Antibody Fv variants against L-rhamnose mutarotase

The target is L-rhamnose mutarotase from Streptomycetaceae.

Target sequence: MRVALHTKVRADRVAEYEAAHREVPEELTAAIRAAGVTEWTIWRSGTDLFHLLDVADYPAMIAELEKLPVNTAWQARMAGLLDVAHDYSADGADASLPVVWEL

Starting antibody Fv, numbered sequentially along each chain: VH: QVQLVESGGGVVQPGRSLRLSCAASGFEVSENIMHWVRQAPGKGLEWVAVINPGGDETYSVDSVKGRFTISRDNSKNTLFLQMNSLRAEDTAVYYCAKELFFLGNGGRLTVWGQGTTVTVSS VL: QSVLTQPPSVSAAPGQKVTISCSGSSSVSSSASVSWYQQLPGTAPKLLIYDNKWRYSGIPDRFSGSKSGTSTTLGITGLQTGDEADYYCGTKLPGNLVNVFGGGTKLTVL

Computed backbone of the complex, before any changes:
């Protein structure tokens, strides 16, 4: 299944966010693949981040990664970089984006 | 084997202080967004306070602002709620909860303790 | 500023379907991340549904969530007597880490 996500990085943490993603731990990347993710791309426009995941089962991936210390450490680091207070209601959608059209 | 266990509840007089503890096992409080939620007798859930993984951002509901402080001790893997100037309306069961945070998306409280009861009465 | 509104009670017979609505201000109703919690008598709340529609780990598929316009809905099919509980919707408020809950809905299974 394909899952599209919209997230935000804090305005003063963009460079740090990008630097962190240049050196994603190999253990984390392996865990992501083991959780059924075959593709994952992140695009940035200003403070907006757009993700496209190709994953076998998104809730199962969340449940699997939630158990892993490498993921919990990564998510804690991301919580300091991401704009967790962002109001997604201004965009008219949740963080999980609906499909509008598909070729 | 993720678990949260609250303690420190009791009966206290108005104006007194009480400190609640929440012992975590199976995960690190320092790596998670942690919450306190309360429920007055016969009432619904009311969110009380939150602390981020860094420990440098905390928020609380307006009715407890300036009286309650959320904190933690990472070496003991324990969350705290310091409750000062207690009032009758603070009488409730107090739960701690762990948020499922993933890529900025949150507000999902996945692990709850069984609660500890605070009664504020003369 | 946002208030989540739930019906105070709903009831249905075993085997039937029930729905519970959660409505906020127009901003909150269009918000992405509504969660649903079950609280059985004398117990702590339990997460059922997150991000409007995803079942949390171990939740049976007779529990479902959906969002339509300004309203988010919990659906329970194949109703069982063990489903008799209080149900809460919750969301993160805009602009901070603050959560809010709806007032709760008591489900009675007749």
């Amino acid at each position: 299944m394909r899952v599209a996500l919209h997230t935000k990085v804090r305005a003063d943490r963009v460079a740090e966010y990008e630097a962190a993603h240049r050196e994603v731990p190999e253990e984390l990347t392996a865990a992501i693949r083991a959780a059924g993710v075959t593709e994952w791309t992140i695009w940035r426009s200003g403070t907006d981040l757009f993700h496209l995941l190709d994953v076998a089962d998104y809730p199962a991936m969340i449940a699997e990664l939630e158990k892993l210390p490498v993921n919990t450490a990564w998510q804690a680091r991301m919580a300091g970089l991401l704009d967790v207070a962002h109001d997604y209601s201004a965009d008219g959608a949740d963080a999980s984006l609906p499909v509008v059209w598909e070729l | 084997q993720v678990q949260l266990v609250e303690s420190g509840g009791g009966v206290v007089q108005p104006g007194r202080s009480l400190r609640l503890s929440c012992a975590a096992s199976g995960f690190e409080v320092s790596e998670n967004i942690m919450h306190w939620v309360r429920q007055a007798p016969g009432k619904g859930l009311e969110w009380v306070a939150v602390i981020n993984p860094g420990g440098d951002e905390t928020y609380s509901v307006d009715s407890v602002k300036g009286r309650f402080t959320i904190s933690r001790d990472n070496s003991k893997n324990t969350l705290f709620l310091q409750m000062n100037s207690l009032r009758a309306e603070d009488t409730a069961v107090y739960y701690c909860a762990k948020e499922l945070f993933f890529l900025g998306n949150g507000g999902r409280l996945t692990v709850w303790g069984q609660g500890t009861t605070v009664t504020v009465s003369s | 500023q946002s208030v989540l509104t739930q019906p105070p009670s709903v009831s249905a017979a075993p085997g039937q379907k029930v729905t519970i609505s959660c409505s906020g201000s127009s901003s909150v109703s269009s918000s992405a991340s509504v969660s649903w919690y079950q609280q059985l008598p004398g117990t702590a709340p339990k997460l059922l549904i997150y991000d409007n529609k995803w079942r949390y780990s171990g939740i049976p598929d007779r529990f479902s969530g959906s969002k339509s316009g300004t309203s988010t809905t919990l659906g329970i099919t194949g109703l069982q007597t063990g489903d008799e509980a209080d149900y809460y919707c919750g969301t993160k408020l805009p602009g901070n880490l603050v959560n809010v809950f709806g007032g709760g809905t008591k489900l009675t299974v007749l």

Every structure and every effect on binding described here is predicted by computation, not measured.

Q: Round 1 makes L:p.Asp51Arg in CDR-L2 (L: and H: mark the antibody's light and heavy chains, and target residues have no prefix). What does reversing this charge do?

A: Predicted binding is greatly reduced. L:Asp51 has no consistent contact with the target, yet with arginine there the model cannot place the antibody reliably. No lost contact explains this, though a long, positive side chain may disturb the neighbouring loops. The starting design remains the incumbent, the best so far and the basis for the next round.

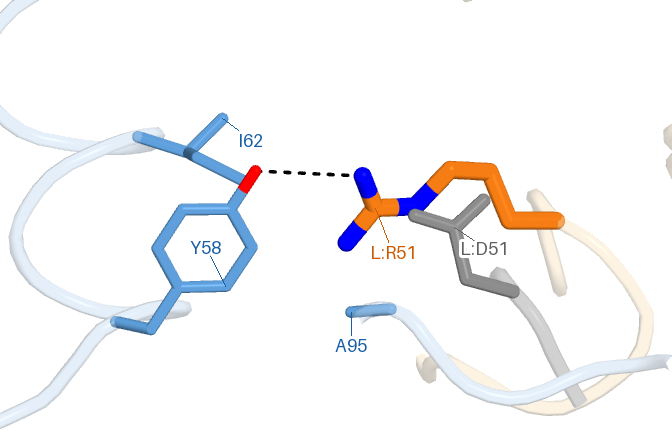
L:p.Asp51Arg is shown with the old side chain in gray, the new one in orange, and target residues Tyr58, Ile62 and Ala95 in blue. These views use one predicted model apiece and draw its polar contacts as dashes; some don't hold up in repeat predictions, and the text doesn't count them.

Q: Round 2 pairs H:p.Gly104Ile with H:p.Asn105Pro in CDR-H3. How does the pair fare?

A: It outperforms the incumbent in silico by a wide margin, and both substitutions are carried forward. H:Gly104 only grazes Leu82 and Val84, whereas isoleucine rests against Leu5 and Ala95. H:Asn105 lies against Ala95, while its replacement meets Tyr88. The antibody shifts on the target, parting H:Glu31 from Thr72 and H:Pro53 from Ala79. Added hydrophobic contact and a stiffer loop are plausible causes, but this round cannot divide the credit.

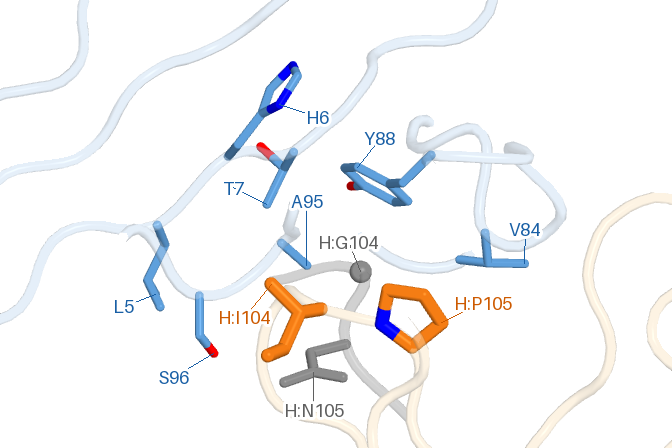
H:p.Gly104Ile and H:p.Asn105Pro appear with target residues including Leu5, Val84, Tyr88 and Ala95.

Q: Round 3 puts L:p.Ser33Leu into CDR-L1. What comes of trading a hydroxyl for a larger, nonpolar group?

A: Predicted affinity is higher, and this variant becomes the incumbent. The serine has no lasting partner on the target, while leucine just reaches Ala95 and Ser96. It may extend the nonpolar patch where H:Ile104 meets Ala95, although such light contact explains the gain only in part.

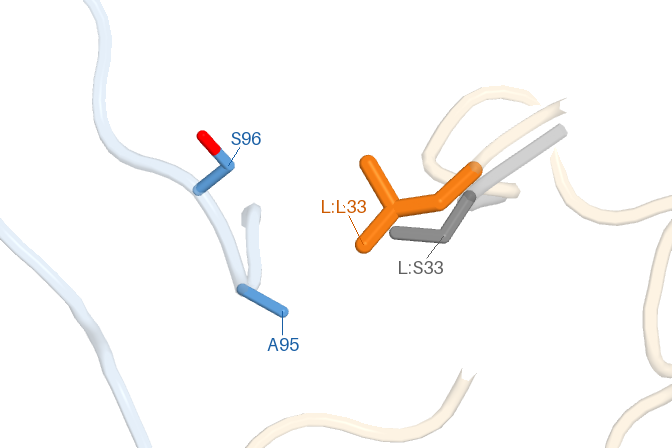
L:p.Ser33Leu is drawn with target residues Ala95 and Ser96.

Q: What happens in round 4, with H:p.Leu100Ile and H:p.Ile104Ser together in CDR-H3?

A: The pair is expected to hurt, so neither is kept. H:Leu100 contacts Ile62 and Glu66, but isoleucine retains only Glu66. H:Ser104 gives up the contacts with Leu5 and Ala95. Elsewhere H:Glu31 gains contacts, including a hydrogen bond to Thr72, but the salt bridge from H:Glu57 to Arg10 goes, H:Phe102 leaves Met61, and H:Leu103 leaves His51. Poorer hydrophobic packing is a likely cause, and either substitution could contribute.

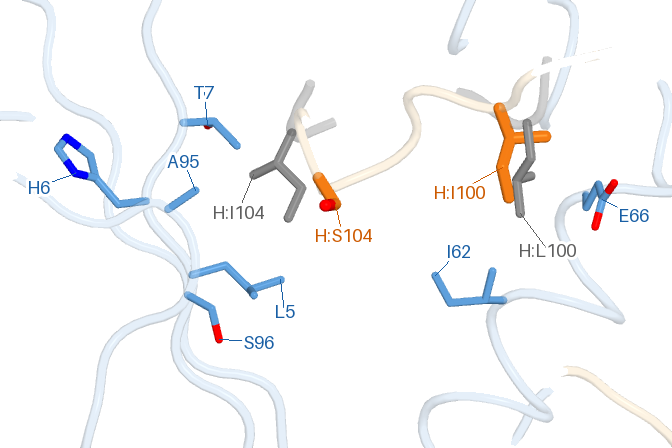
H:p.Leu100Ile and H:p.Ile104Ser appear with target residues including Leu5, Ile62, Glu66 and Ala95.

Q: Round 5 tries H:p.Phe101Pro. How does CDR-H3 respond to proline here?

A: The variant is far less likely to bind, by the model, and the incumbent stays. H:Phe101 lies against Gln75, Ala79 and Val84, and with proline no dependable arrangement of the complex emerges. Proline removes the aromatic ring and constrains the backbone, and both changes may matter.

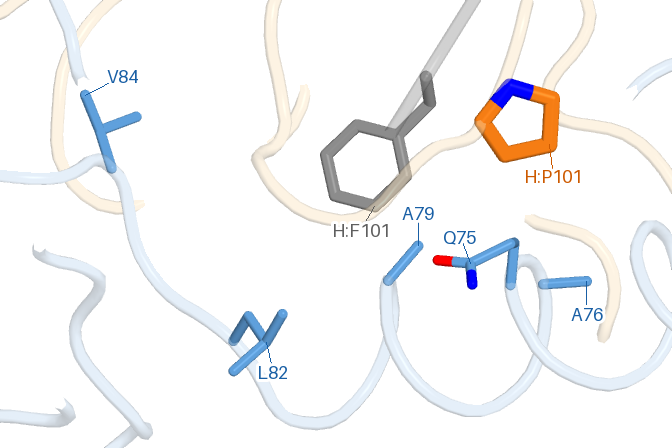
H:p.Phe101Pro is shown with target residues Gln75, Ala76, Ala79, Leu82 and Val84.

Q: Round 6 makes H:p.Phe102Leu in the same loop. How does an aliphatic side chain compare with the ring?

A: It underperforms in silico and is dropped. Phenylalanine reaches Trp40, Met61, Ile62, Leu65 and Gln75, while leucine holds only Ile62. Some contacts form elsewhere, but the losses include the salt bridge between H:Lys98 and Glu66. This largely nonpolar pocket seems to need the size and flat face of the ring as well as its hydrophobicity.

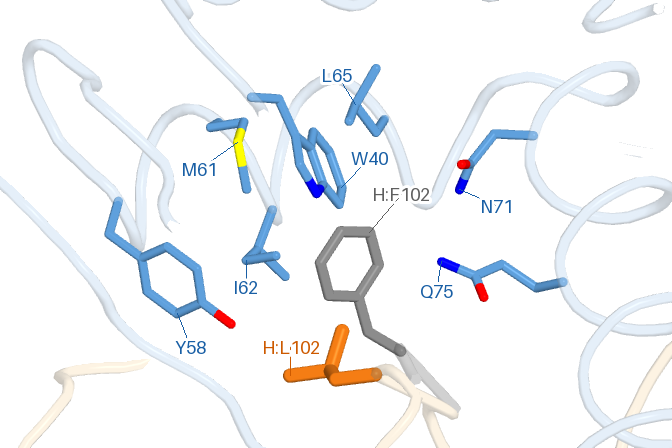
H:p.Phe102Leu is drawn with target residues including Trp40, Met61, Ile62, Leu65 and Gln75.

Q: In round 7, H:p.Ile33Phe places a ring in CDR-H1. What is the effect?

A: Predicted binding is improved, and the substitution joins the incumbent. Isoleucine makes no persistent contact, but phenylalanine reaches Ala79 on a target helix. H:Glu31 also gains Ala76, and H:Leu103 exchanges His51 for Met78. Alanine's small side chain probably leaves room for a ring to settle against the helix.

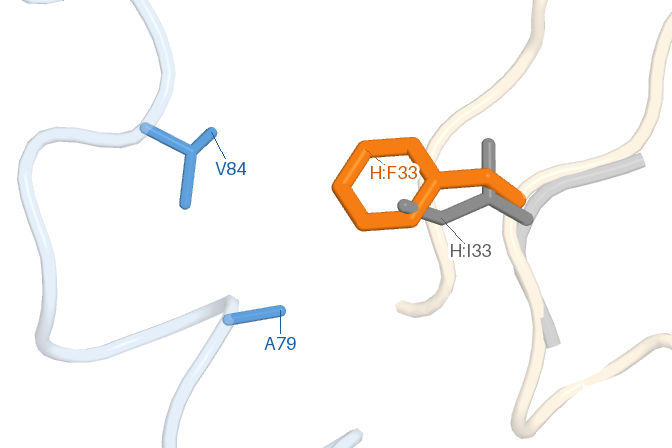
H:p.Ile33Phe appears with target residues Ala79 and Val84.

Q: Round 8 brings H:p.Leu103Met to CDR-H3. Does an unbranched side chain make a difference?

A: Predicted binding is essentially unchanged, so leucine stays. Both residues contact Trp40 and make a backbone hydrogen bond to Gln75. Methionine swaps leucine's packing against Gln75 and Met78 for His51, apparently an even trade between nonpolar residues of similar size.

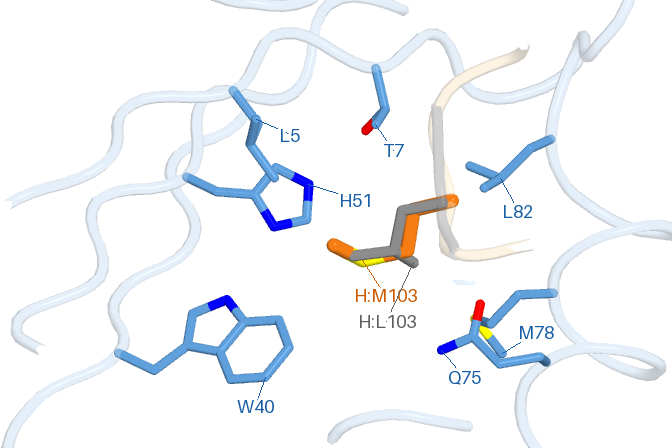
H:p.Leu103Met is shown with target residues including Trp40, His51, Gln75 and Met78.

Q: Round 9 combines H:p.Glu31Met in CDR-H1 with L:p.Tyr50Trp in the framework. Where does this variant stand?

A: It is about level with the incumbent in silico and is not adopted. Methionine keeps glutamate's contact with Ala76 and moves from Ala73 to Thr72. Tyrosine merely brushes Pro59 and Ile62, while tryptophan presses against both and Tyr58. Meanwhile H:Pro105 trades Tyr88 for Val84 and L:Tyr56 loses its packing against Glu66, which may offset any gain.

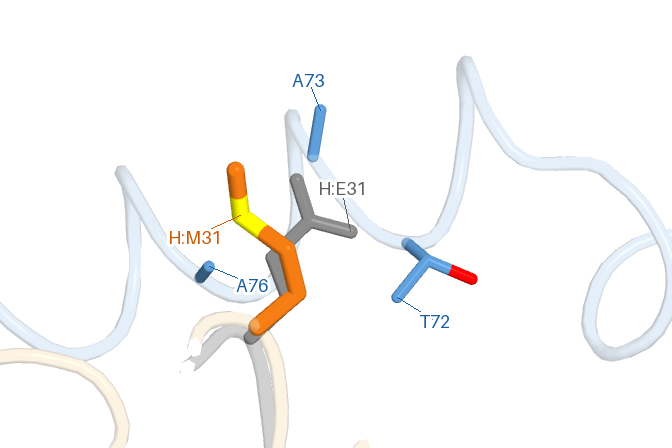
H:p.Glu31Met is drawn with target residues Thr72, Ala73 and Ala76.

Q: What about round 10, with H:p.Glu28Leu in CDR-H1 and L:p.Asn96Ser in CDR-L3?

A: Predicted affinity is about the same, and neither is retained. Heavy position 28 has no regular target contact with either residue. Light position 96 hydrogen-bonds to Ala85 backbone to backbone, and serine preserves that bond.

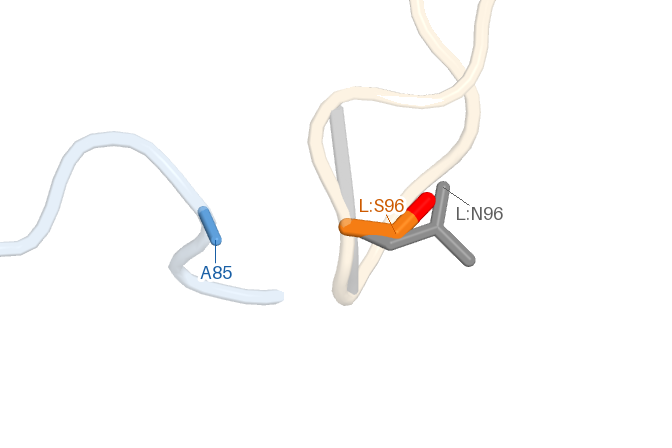
L:p.Asn96Ser appears beside target residue Ala85.

Q: Round 11 makes L:p.Asn96Ser alone. What does it do without its partner?

A: Predicted binding is again effectively unchanged, and asparagine stays. The bond to Ala85 persists, as suits an interaction that uses no side chain atoms. This suggests that the previous pair hides no cancelling effects.

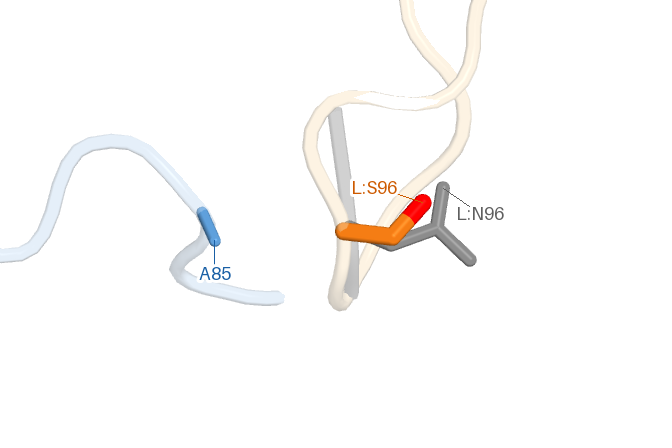
The single substitution L:p.Asn96Ser is shown with target residue Ala85.

Q: Round 12 introduces H:p.Phe101Gly. How does a flexible residue fare at this CDR-H3 position?

A: Predicted affinity is lower, and the incumbent holds. Where the ring covers Gln75, Ala79 and Val84, glycine only skims Asn71 and Gln75. Its neighbours find some new partners, but H:Phe102 loses Leu65 and Gln75, and H:Leu103 loses Trp40. Since glycine and proline both fall short, the ring itself probably matters, with proline's backbone constraint perhaps adding to the cost.

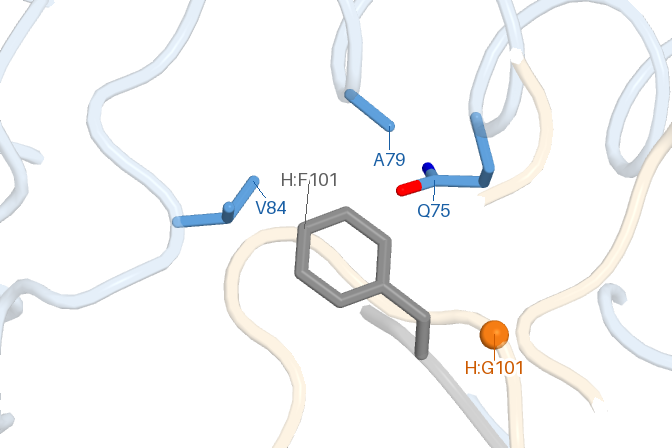
H:p.Phe101Gly is drawn with target residues Gln75, Ala79 and Val84.

Q: Round 13 adds a positive charge to CDR-L3 through L:p.Pro94Lys. What follows?

A: The variant is about as likely to bind, by the model, so proline remains. Both residues lie against Asp87. Lysine could in principle pair with that acid, but no salt bridge appears.

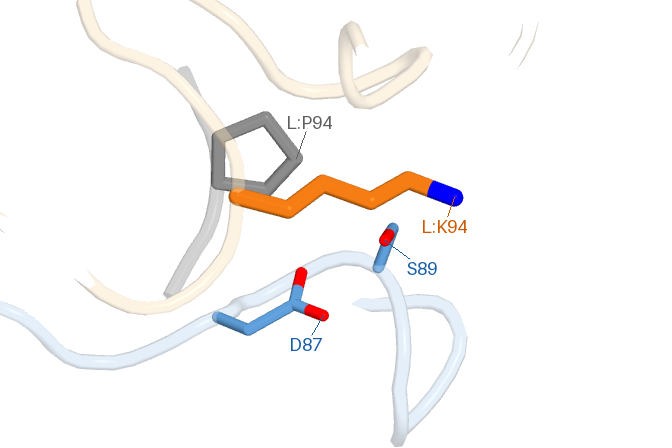
L:p.Pro94Lys appears with target residues Asp87 and Ser89.

Q: Round 14 makes L:p.Trp54Val in CDR-L2. What does the smaller side chain do?

A: It is expected to hurt, and tryptophan is kept. Tryptophan spans Tyr58 and Pro59, while valine reaches only Pro59. Contacts form elsewhere, including H:Phe102 with Tyr58, but H:Leu103 loses its packing against Gln75 and Met78, and H:Ile104 leaves Leu5. A broad aromatic face likely suits the target's tyrosine and proline rings better than valine does.

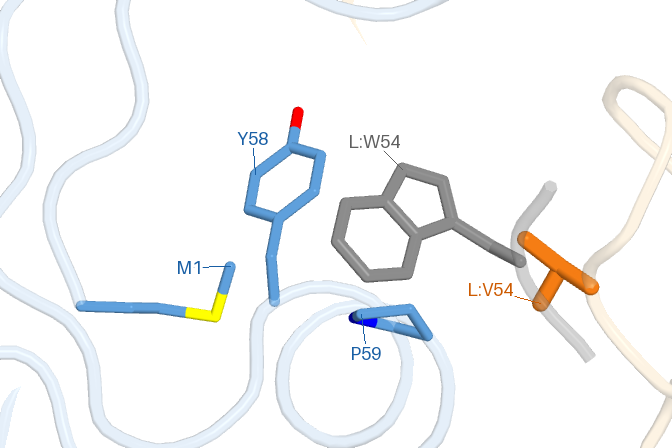
L:p.Trp54Val is shown with target residues Met1, Tyr58 and Pro59.

Q: Next door, round 15 removes a side chain with L:p.Arg55Gly. How does the variant compare?

A: It roughly matches the incumbent in silico and is set aside. Arginine and glycine each make only glancing contact with Pro59, so the long, charged side chain appears to add little.

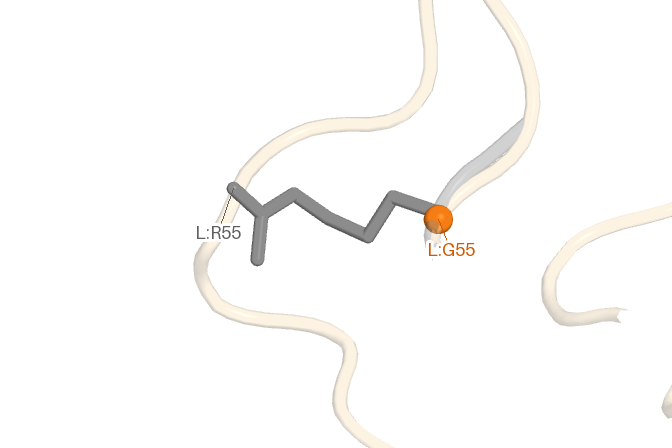
L:p.Arg55Gly is shown with no target residue near enough to draw.

Q: Round 16 tries H:p.Glu31Leu in CDR-H1. What results from replacing this acid with a hydrocarbon?

A: Predicted affinity hardly moves, and glutamate stays. Like methionine earlier, leucine keeps Ala76 and exchanges Ala73 for Thr72. This stretch of helix seems to accept charged and nonpolar partners alike.

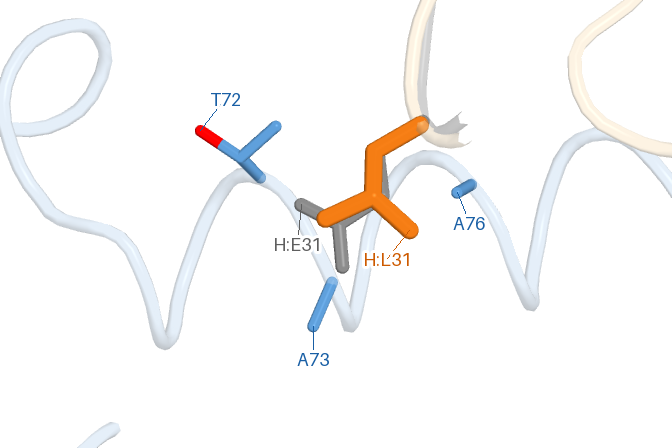
H:p.Glu31Leu is drawn with target residues Thr72, Ala73 and Ala76.

Q: Round 17 joins L:p.Tyr50Phe in the framework to L:p.Ser57Asp in CDR-L2. What is the outcome?

A: Predicted binding is practically unchanged, and the incumbent stands. Phenylalanine sits more closely against Pro59 and Ile62 than tyrosine does. Aspartate firms up serine's faint contact with Ala63 and forms a salt bridge with Lys67. However, packing is lost between H:Leu103 and Met78 and between L:Tyr56 and Glu66. Those losses, or the cost of stripping water from the charges, may cancel the gains.

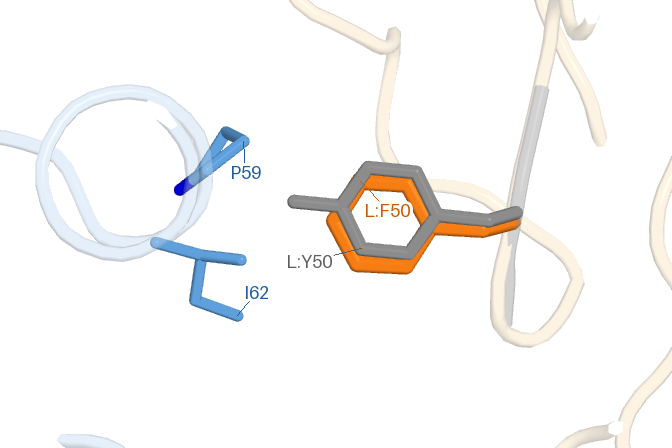
L:p.Tyr50Phe appears with target residues Pro59 and Ile62.

The best design overall is the incumbent from round 7, carrying H:p.Ile33Phe, H:p.Gly104Ile, H:p.Asn105Pro and L:p.Ser33Leu. It far outperforms the starting design in silico, and its interface is predicted with confidence.

Final sequence: VH: QVQLVESGGGVVQPGRSLRLSCAASGFEVSENFMHWVRQAPGKGLEWVAVINPGGDETYSVDSVKGRFTISRDNSKNTLFLQMNSLRAEDTAVYYCAKELFFLIPGGRLTVWGQGTTVTVSS VL: QSVLTQPPSVSAAPGQKVTISCSGSSSVSSSALVSWYQQLPGTAPKLLIYDNKWRYSGIPDRFSGSKSGTSTTLGITGLQTGDEADYYCGTKLPGNLVNVFGGGTKLTVL

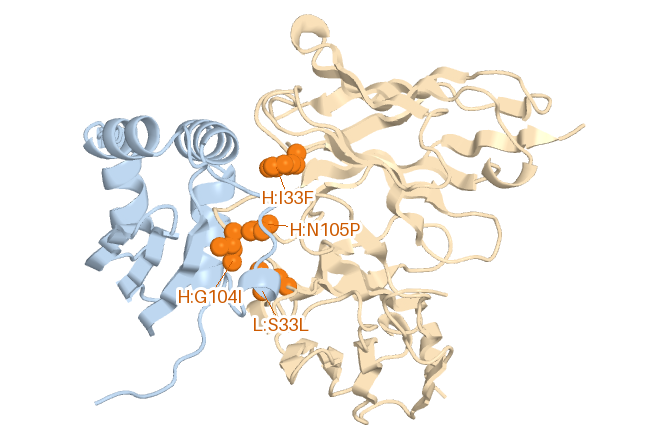
The whole final complex is shown with the target in pale blue, the antibody in pale orange, and side chains that differ from the start as orange spheres.

Against this target, the predictions favor a hydrophobic CDR-H3 at the heart of the interface. They prefer phenylalanine at heavy position 101, against Gln75, Ala79 and Val84, and at 102, among Trp40, Met61, Ile62 and Leu65. Heavy position 103 takes leucine or methionine beside Trp40, with its backbone bonded to Gln75. H:Ile104 and H:Pro105 are favored as a pair, reaching Leu5, Ala95 and Tyr88, with H:Leu100 retained against Ile62.

Around that loop, the predictions favor aromatic H:Phe33 on Ala79, aromatic L:Trp54 on Tyr58 and Pro59, and nonpolar L:Leu33 near Ala95. The modelled interface also holds salt bridges from H:Glu57 to Arg10 and H:Lys98 to Glu66, and hydrogen bonds from L:Tyr56 to Glu66 and L:Ser31 to Ala93 and Asp94, though no round tests these directly. The substitutions tried at heavy positions 28 and 31 and light positions 50, 55, 57, 94 and 96 make little predicted difference, even when they add contacts. The model disfavors shrinking the rings of H:Phe101, H:Phe102 or L:Trp54 and combining H:Ile100 with H:Ser104, and it most strongly disfavors proline at heavy position 101 and arginine at light position 51.